# Shaping a nanobody against a putative ester cyclase

The target is a putative ester cyclase from *Rhodovulum euryhalinum*, and the sequence used here may be one domain of it. The site is a set of strands and neighboring loops, with many charged side chains and a hydrophobic patch. The binder is a nanobody (VHH).

Target sequence: MTPQDLSDIYNGYIDCLNTQDWGRLGEFVHDDVEHNENRIGLPGYRDMLEGDFRAIPDLRFNIGLIVSQPPCIAARLHFDCTPIGSLFDLPVDGKRVRFDENVFYRFTGGKIRQVWSIIDKAAITAQIRDGNGGATG

Starting nanobody: QVKLEESGGGLVQAGGSLRLSCAASGSISSILDMGWFRQAPGKEREFVADITLSGGSTYYADSVKGRFTIYRDNYKNTVYLQMNSLKPEDTAVYYCNAFDKSRMVEYWGQGTQVTVSS

Here is the predicted structure of the unmutated complex.
């Protein structure tokens, strides 16, 4: 597995998410995947993602940076979206927000086995307090 | 650095059993999980089983479910693979694997041969 081979797999995974192709999620995510040290498995991972798209109908995963060092990928993902209620227990309530996620992935057999994710919730908090993320455009 | 030492391989008749051991030593405080892969002649290395060291959770390849059991000694940083109902298609070199979360790298053992005769 070369760094480029793993990056190609990751781009396929992100495309799978952005097209909401849940029937293909198992091609990219391991059956017993762990997310932030919680073994939620593929069904739990799917449920989490489906919940994310319900909470954020215009959600899109935008890759800002990939660092590929097999068996791992580090990525910085950018979001520019309009959650329709609370997001991470923050009252976004239809305001447009911009924030990043920094995430590490460990792959086994070409599938995501472990995910360590940190979302910049402070950026969201600042936007809903100041109104900076609430308008279109 | 992490060092992995496998033992317990050998020759066994079909239907028989073997137990593999893998002891981890060195800078082991950040090892998340340990497991086993195998490589048969002319084939790619394939996943067999693993176990998390923090939660004791296990996962198995479909080809070995119900026949193989992975478990650990919580105090010795040693992982075991109990292999029951062995088949000739289980013949392979078995490699221990450990993932180190602080360095985000894998470590591999030297491999131990398992040969299942018909």
């Amino acid at each position: 597995m070369t760094p480029q081979d793993l990056s190609d797999i990751y781009n396929g995974y992100i495309d799978c998410l952005n097209t909401q192709d849940w029937g293909r999620l198992g091609e990219f995510v391991h059956d017993d995947v762990e997310h932030n040290e919680n073994r939620i498995g593929l069904p739990g991972y799917r449920d989490m993602l489906e919940g994310d798209f319900r909470a954020i109908p215009d959600l899109r995963f935008n890759i800002g940076l990939i660092v590929s060092q097999p068996p791992c990928i580090a990525a910085r993902l950018h979001f520019d979206c309009t959650p329709i209620g609370s997001l991470f227990d923050l009252p976004v309530d239809g305001k447009r927000v911009r924030f990043d996620e920094n995430v590490f992935y460990r792959f086994t057999g070409g599938k995501i086995r472990q995910v360590w994710s940190i979302i910049d919730k402070a950026a969201i908090t600042a936007q809903i307090r100041d109104g900076n993320g609430g308008a279109t455009g | 650095q992490v060092k992995l030492e496998e033992s317990g391989g050998g020759l066994v008749q079909a239907g028989g059993s073997l137990r593999l051991s893998c002891a981890a030593s060195g800078s082991i405080s950040s090892i998340l999980d340990m497991g086993w892969f195998r490589q048969a002649p002319g084939k790619e290395r394939e996943f067999v089983a693993d176990i998390t060291l923090s939660g004791g959770s296990t996962y198995y390849a479909d080809s070995v479910k119900g026949r193989f059991t992975i478990y650990r000694d919580n105090y010795k940083n040693t992982v075991y693979l109990q292999m029951n109902s062995l088949k000739p298609e289980d013949t392979a070199v078995y490699y221990c694997n450990a993932f180190d979360k602080s360095r985000m790298v894998e470590y591999w053992g030297q491999g131990t041969q398992v040969t299942v005769s018909s």

All structures and outcomes here come from computation, and none has been measured in an experiment. Residues are numbered sequentially along each chain, without an antibody numbering scheme.

In the starting model, the nanobody's CDR3 loop lays Phe99 and Met104 over the target's Pro71, Cys72, Phe104 and Trp116. Binder residues Asp33, Asp50 and Lys101 form salt bridges with target residues Arg106, Arg113 and Glu37, respectively, and framework Phe47 rests on the target's Thr108. Each step makes a change to the template, meaning the best design so far, and is judged against it.

## CDR2 and the target's arginines

We begin with S57R in CDR2, where the binder's Ser57 lies against the target's loop residue Arg39. The variant is flagged as probably indistinguishable from the template, so serine stays. Arg57 forms a salt bridge with the target's Glu34 but sits near the positive Arg39, and the binder's Asp62 comes close to the target's Asp31. The like-charge pairings may cancel the new attraction.

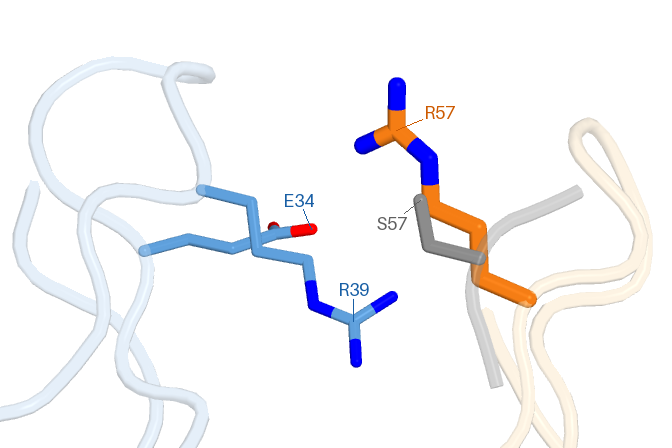
S57R beside target Glu34 and Arg39, with the old side chain in gray, the new one in orange and the target's residues in blue. Here and below, any dashes link polar atoms that lie close in one sampled model; the description keeps to bonds found in a majority of the models.

S57W replaces the same serine, beside target Arg39, with the largest aromatic side chain. The predicted call is no difference, and the template stands. Trp57 still leans on Arg39, while the binder's Met104 loses contact with the target's Trp116. Any benefit from the ring may be offset by that loss.

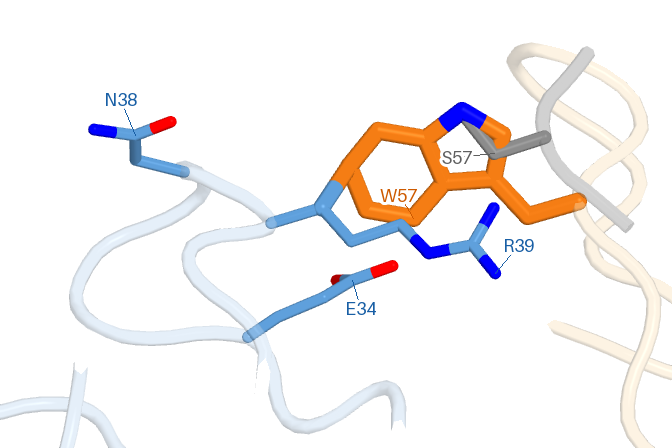
S57W with target Glu34, Asn38 and Arg39.

D50M puts a neutral, flexible chain in place of CDR2's Asp50, which pairs with Arg113 on a target strand. The variant's engagement with the target likely fades, so aspartate stays. The model finds no reliable pose, which leaves us no new contacts to read. A plausible cause is that methionine cannot balance the arginine's charge.

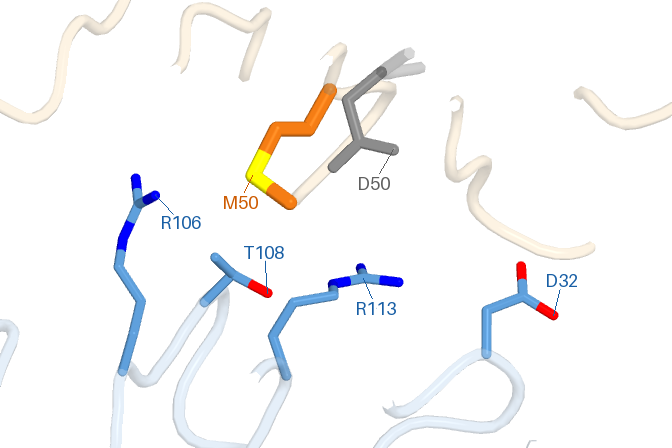
D50M with target Asp32, Arg106, Thr108 and Arg113.

## CDR3 and CDR1 along the strands

V105P alters a CDR3 valine that only grazes the target's Gln69. The model expects binding to fall, and the change is dropped. The variant cannot be placed with confidence, and so slight an original contact hardly explains the loss. Proline restricts the backbone and lacks an amide hydrogen, so it may disturb the binder's neighboring Met104 and Glu106.

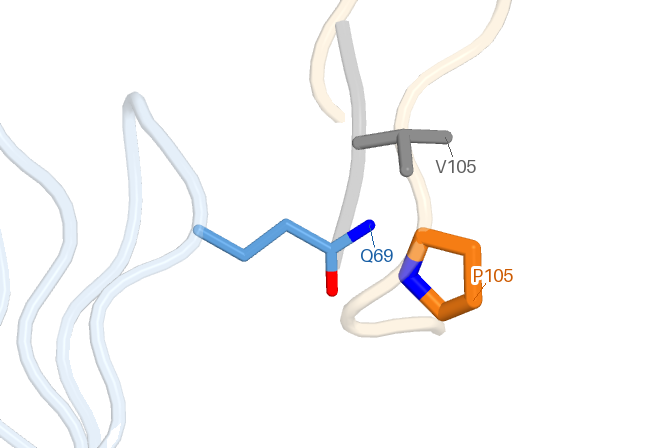
V105P with target Gln69.

D33H changes Asp33 in CDR1, which makes a salt bridge to the target's Arg106 and a hydrogen bond to its Gln114. In predicted binding, the advantage goes to the template. No dependable pose emerges for the variant. Histidine is bulkier and mostly neutral, so it probably cannot stand in for a small carboxylate serving both partners.

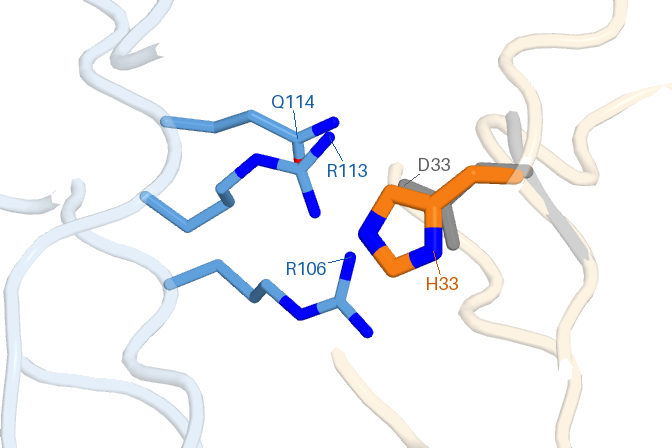
D33H laid onto the earlier design's pose, with target Arg106, Arg113 and Gln114.

F99P replaces the CDR3 ring that sits against the target's Pro71, Cys72 and Arg106. It is flagged as probably looser than the template and is set aside. The variant's position on the target is uncertain. Both the loss of a broad packing surface and the new constraint on the backbone could contribute.

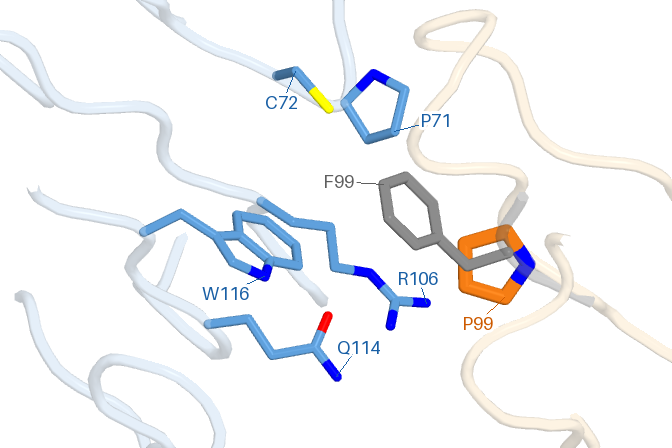
F99P laid onto the earlier design's pose, with target Pro71, Cys72, Arg106, Gln114 and Trp116.

## Around the target's His30 and Pro71, and out to CDR1

Y59R exchanges CDR2's Tyr59, which rests on the target's loop residue His30, for a long, positive side chain. The predicted call is worse, so tyrosine stays. The model does not settle on a pose. Although this target loop is acidic, a flexible arginine may be a poor substitute for a flat ring against His30.

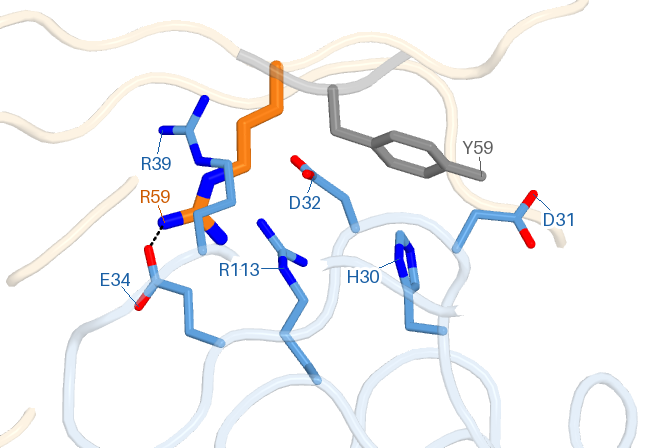
Y59R with target His30, Asp31, Asp32, Glu34, Arg39 and Arg113.

E106D shortens the binder's Glu106, a CDR3 residue touching the target's Pro71, by one methylene group. Engagement with the target likely remains steady, and the template keeps glutamate. Asp106 preserves the Pro71 contact and adds a salt bridge to the target's Arg106. That arginine already pairs with the binder's Asp33, which may limit what another acid can add.

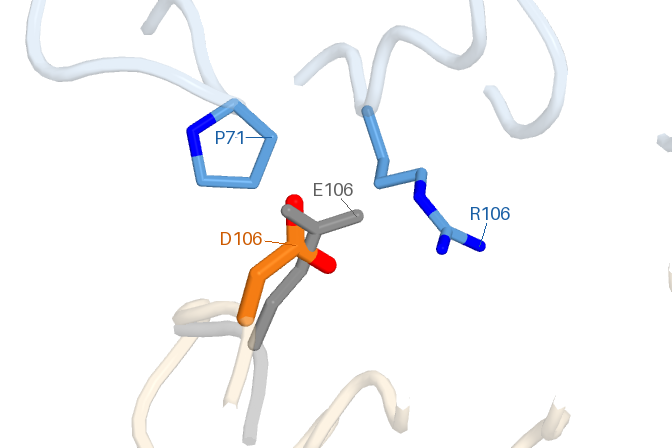
E106D with target Pro71 and Arg106.

E106L instead swaps that glutamate for a hydrophobic residue next to target Pro71. For this change the model expects binding to fall, and it is not kept. There is no trustworthy pose to inspect. Leucine would seem a natural partner for a proline ring, but the comparison with aspartate suggests that negative charge matters here, perhaps because the target's Arg106 is near.

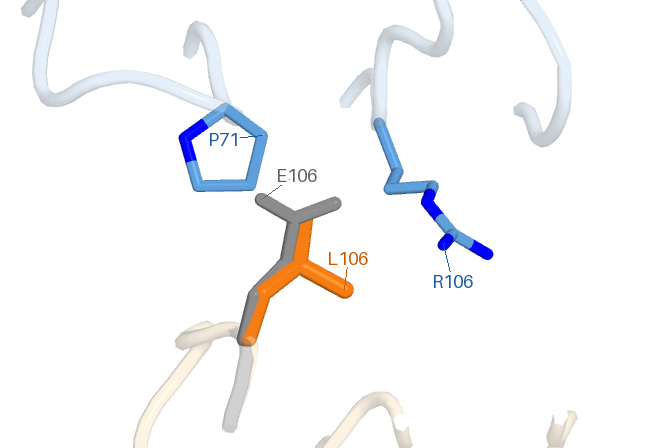
E106L laid onto the earlier design's pose, with target Pro71 and Arg106.

Y59F removes only the hydroxyl from the CDR2 tyrosine on target His30. Against the template, predicted binding is a tie, and tyrosine remains. Phe59 touches both His30 and Asp32 of the target. Read alongside Y59R, this suggests that the ring does most of the work and the hydroxyl is dispensable in this template.

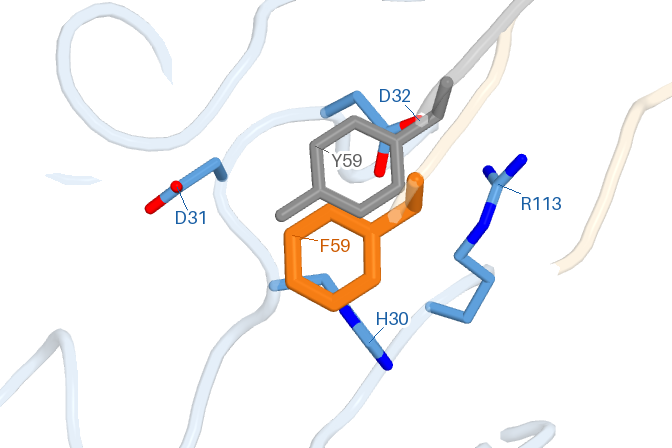
Y59F with target His30, Asp31, Asp32 and Arg113.

F99G takes away the whole side chain with which CDR3's Phe99 meets target Pro71, Cys72 and Arg106. It is flagged as probably looser, so phenylalanine stays. The complex is not modelled with confidence. Glycine frees the backbone whereas proline stiffens it, so their shared outcome points to the missing ring as the likely cause.

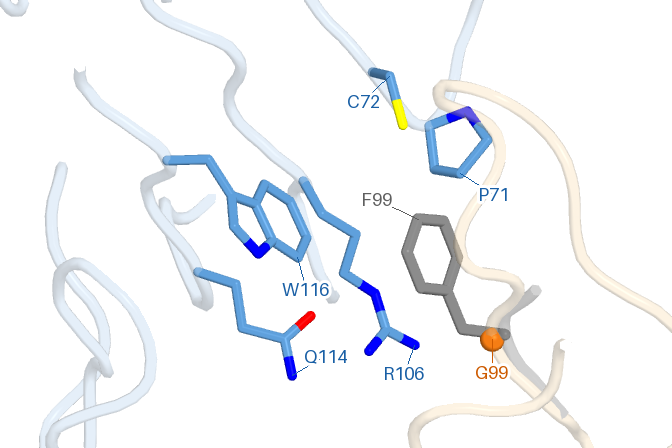
F99G laid onto the earlier design's pose, with target Pro71, Cys72, Arg106, Gln114 and Trp116.

S29F adds a ring in CDR1, where Ser29 has no consistent contact with the target. The predicted call is worse, and the change is discarded. No reliable pose results, and contacts offer no explanation. One possibility is that the bulky group reshapes the loop that carries the binder's Asp33.

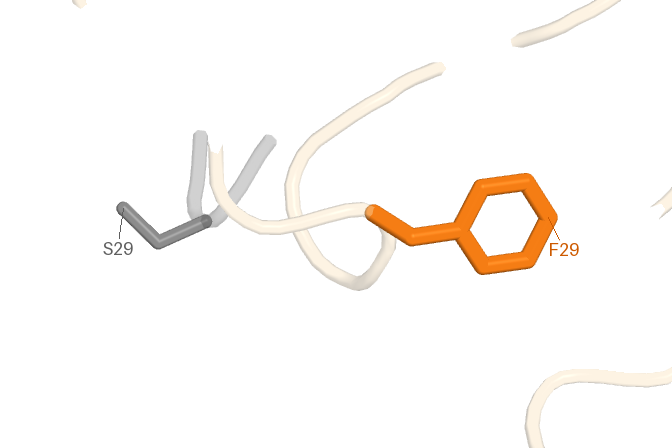
S29F laid onto the earlier design's pose, with no target residue close enough to be drawn.

E106S gives CDR3 a small, neutral, polar residue where glutamate meets target Pro71. The variant's engagement likely fades, and the template is unchanged. Its placement is again unresolved. Serine and leucine differ in size and polarity, yet both lack the charge that aspartate retains, which strengthens the inference that this position needs an acid.

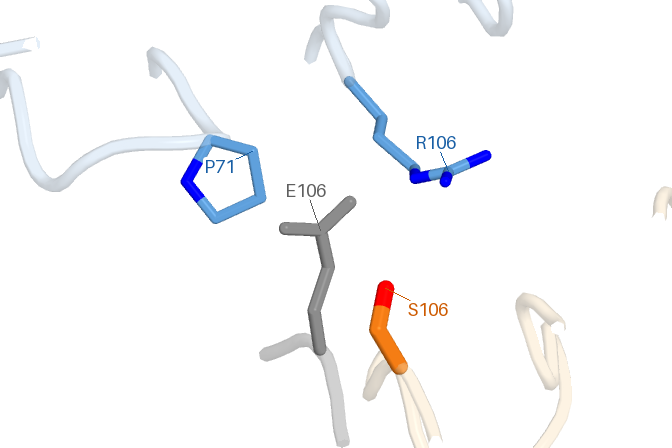
E106S with target Pro71 and Arg106.

## CDR2 and CDR1 near the target's Glu34, Arg39 and Gln114

S57Y places a phenol ring where CDR2's Ser57 touches target Arg39. The model expects binding to rise, and this variant becomes the template. Tyr57 lies against the same arginine and gains no new partner. A ring may cover the flat guanidinium group better than serine does, but tryptophan brings no net gain, so size and fit probably matter as well as aromatic character.

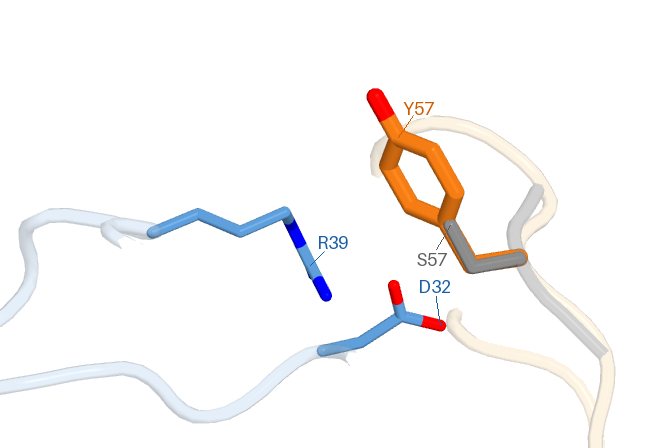
S57Y with the old binder laid onto the new pose, showing target Asp32 and Arg39.

T52L is made on the Tyr57 template, where CDR2's Thr52 only brushes the target's Arg113. In predicted binding, the advantage lies with the template, which keeps threonine. The pose shifts, and Leu52 makes just glancing contact with the target's Glu34 and Gln114. A hydrophobic group probably finds little to gain among these polar side chains.

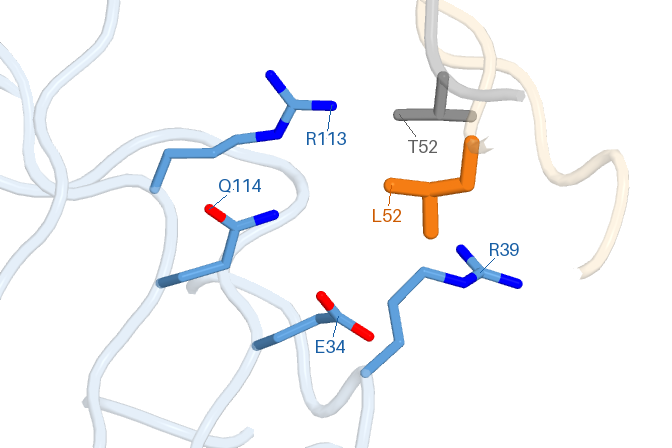
T52L with target Glu34, Arg39, Arg113 and Gln114.

L32K puts a positive charge in CDR1, where the binder's Leu32 rests against the target's Gln114. It is flagged as probably looser than the template, so leucine stays. The model cannot place the variant reliably. Lysine may give up leucine's compact packing while bringing its charge to a spot where shedding water is costly.

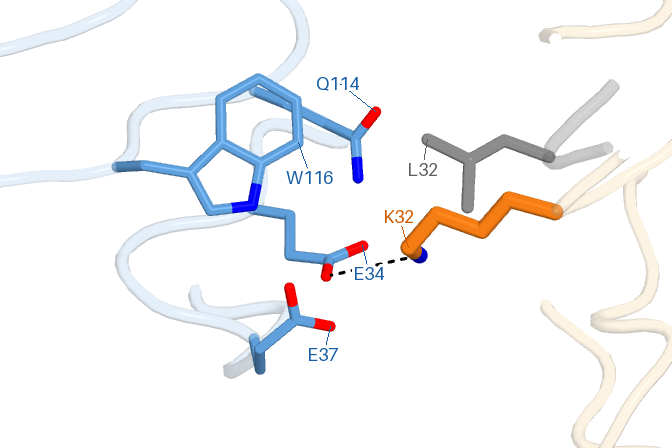
L32K with target Glu34, Glu37, Gln114 and Trp116.

T52R replaces the CDR2 threonine that scarcely reaches target Arg113 with a long, positive side chain. The predicted call is far better, and the template now carries Arg52 along with Tyr57. The pose shifts, and Arg52 forms a salt bridge with the target's Glu34, despite lying near the positive Arg39. The binder's Tyr57 also gains packing and a hydrogen bond with the target's Asp32.

Leucine at this position also moves the pose, so the benefit probably comes from the charge pair and the contacts that accompany it. Recall that arginine at binder position 57 reaches the same Glu34 with no predicted gain. The value of a salt bridge seems to depend on where it starts and what else it moves.

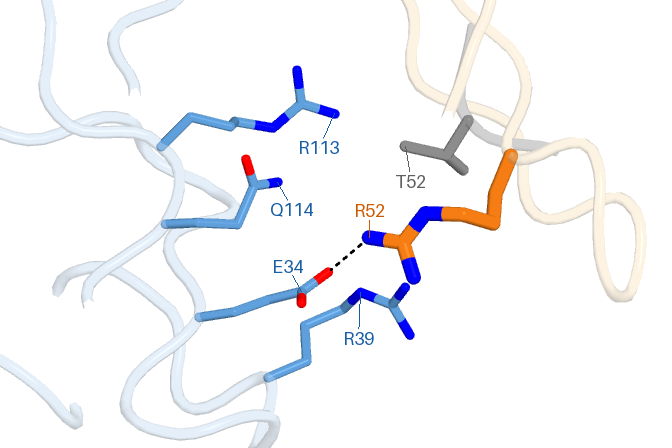
T52R with target Glu34, Arg39, Arg113 and Gln114.

Y57H puts a smaller ring in place of CDR2's Tyr57, which now hydrogen-bonds to target Asp32 and lies against both Asp32 and Arg39. Engagement with the target likely intensifies, and the change joins the template. His57 keeps all of those contacts, and the binder's Leu32 regains its packing against target Gln114. The local contacts do not explain the gain, though the compact ring may let the nanobody settle more closely.

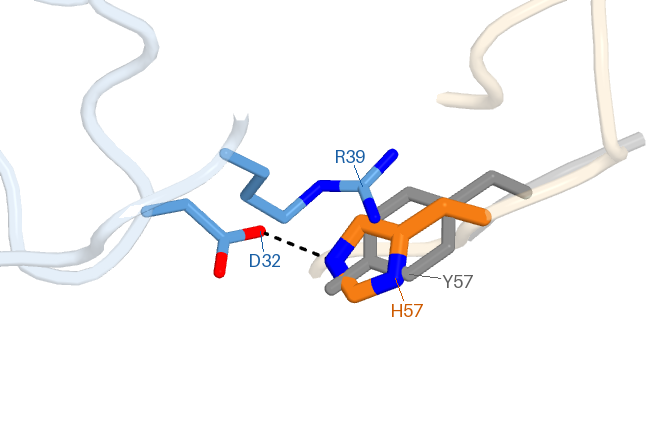
Y57H with target Asp32 and Arg39.

## The whole interface

The best design overall is T52R/S57H. It is predicted to bind far better than the starting nanobody, and its interface is modelled with confidence.

Final sequence: QVKLEESGGGLVQAGGSLRLSCAASGSISSILDMGWFRQAPGKEREFVADIRLSGGHTYYADSVKGRFTIYRDNYKNTVYLQMNSLKPEDTAVYYCNAFDKSRMVEYWGQGTQVTVSS

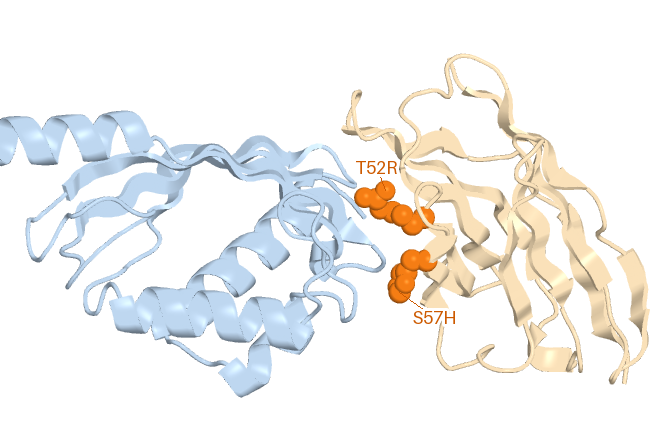
The whole final complex, with the target in pale blue, the binder in pale orange and the side chains changed by T52R/S57H as orange spheres.

The predictions favor a binder that meets the target's strand arginines with acids: Asp33 for target Arg106, Asp50 for target Arg113, and either glutamate or aspartate at binder position 106. They also favor rings at binder position 99, over target Pro71 and Cys72, and at position 59, where tyrosine or phenylalanine suits target His30. The binder's Leu32, which ends up against target Gln114 and Trp116, is preferred to lysine. Its Phe47, Lys101 and Met104 have the same contacts as at the start, but no step tests them.

The predicted gains come from CDR2, facing the target's charged loops. Here the models favor arginine at position 52 to pair with target Glu34, and a modest ring capable of hydrogen bonding at position 57, against target Asp32 and Arg39. With Arg52 in place, histidine is preferred to tyrosine.

The predictions argue against neutralizing the binder's interface acids, removing the rings at 59 or 99, and placing proline at 105, phenylalanine at 29 or leucine at 52. They also caution against adding positive charge merely because target acids are near: among binder positions 32, 52, 57 and 59, it is expected to help only at 52.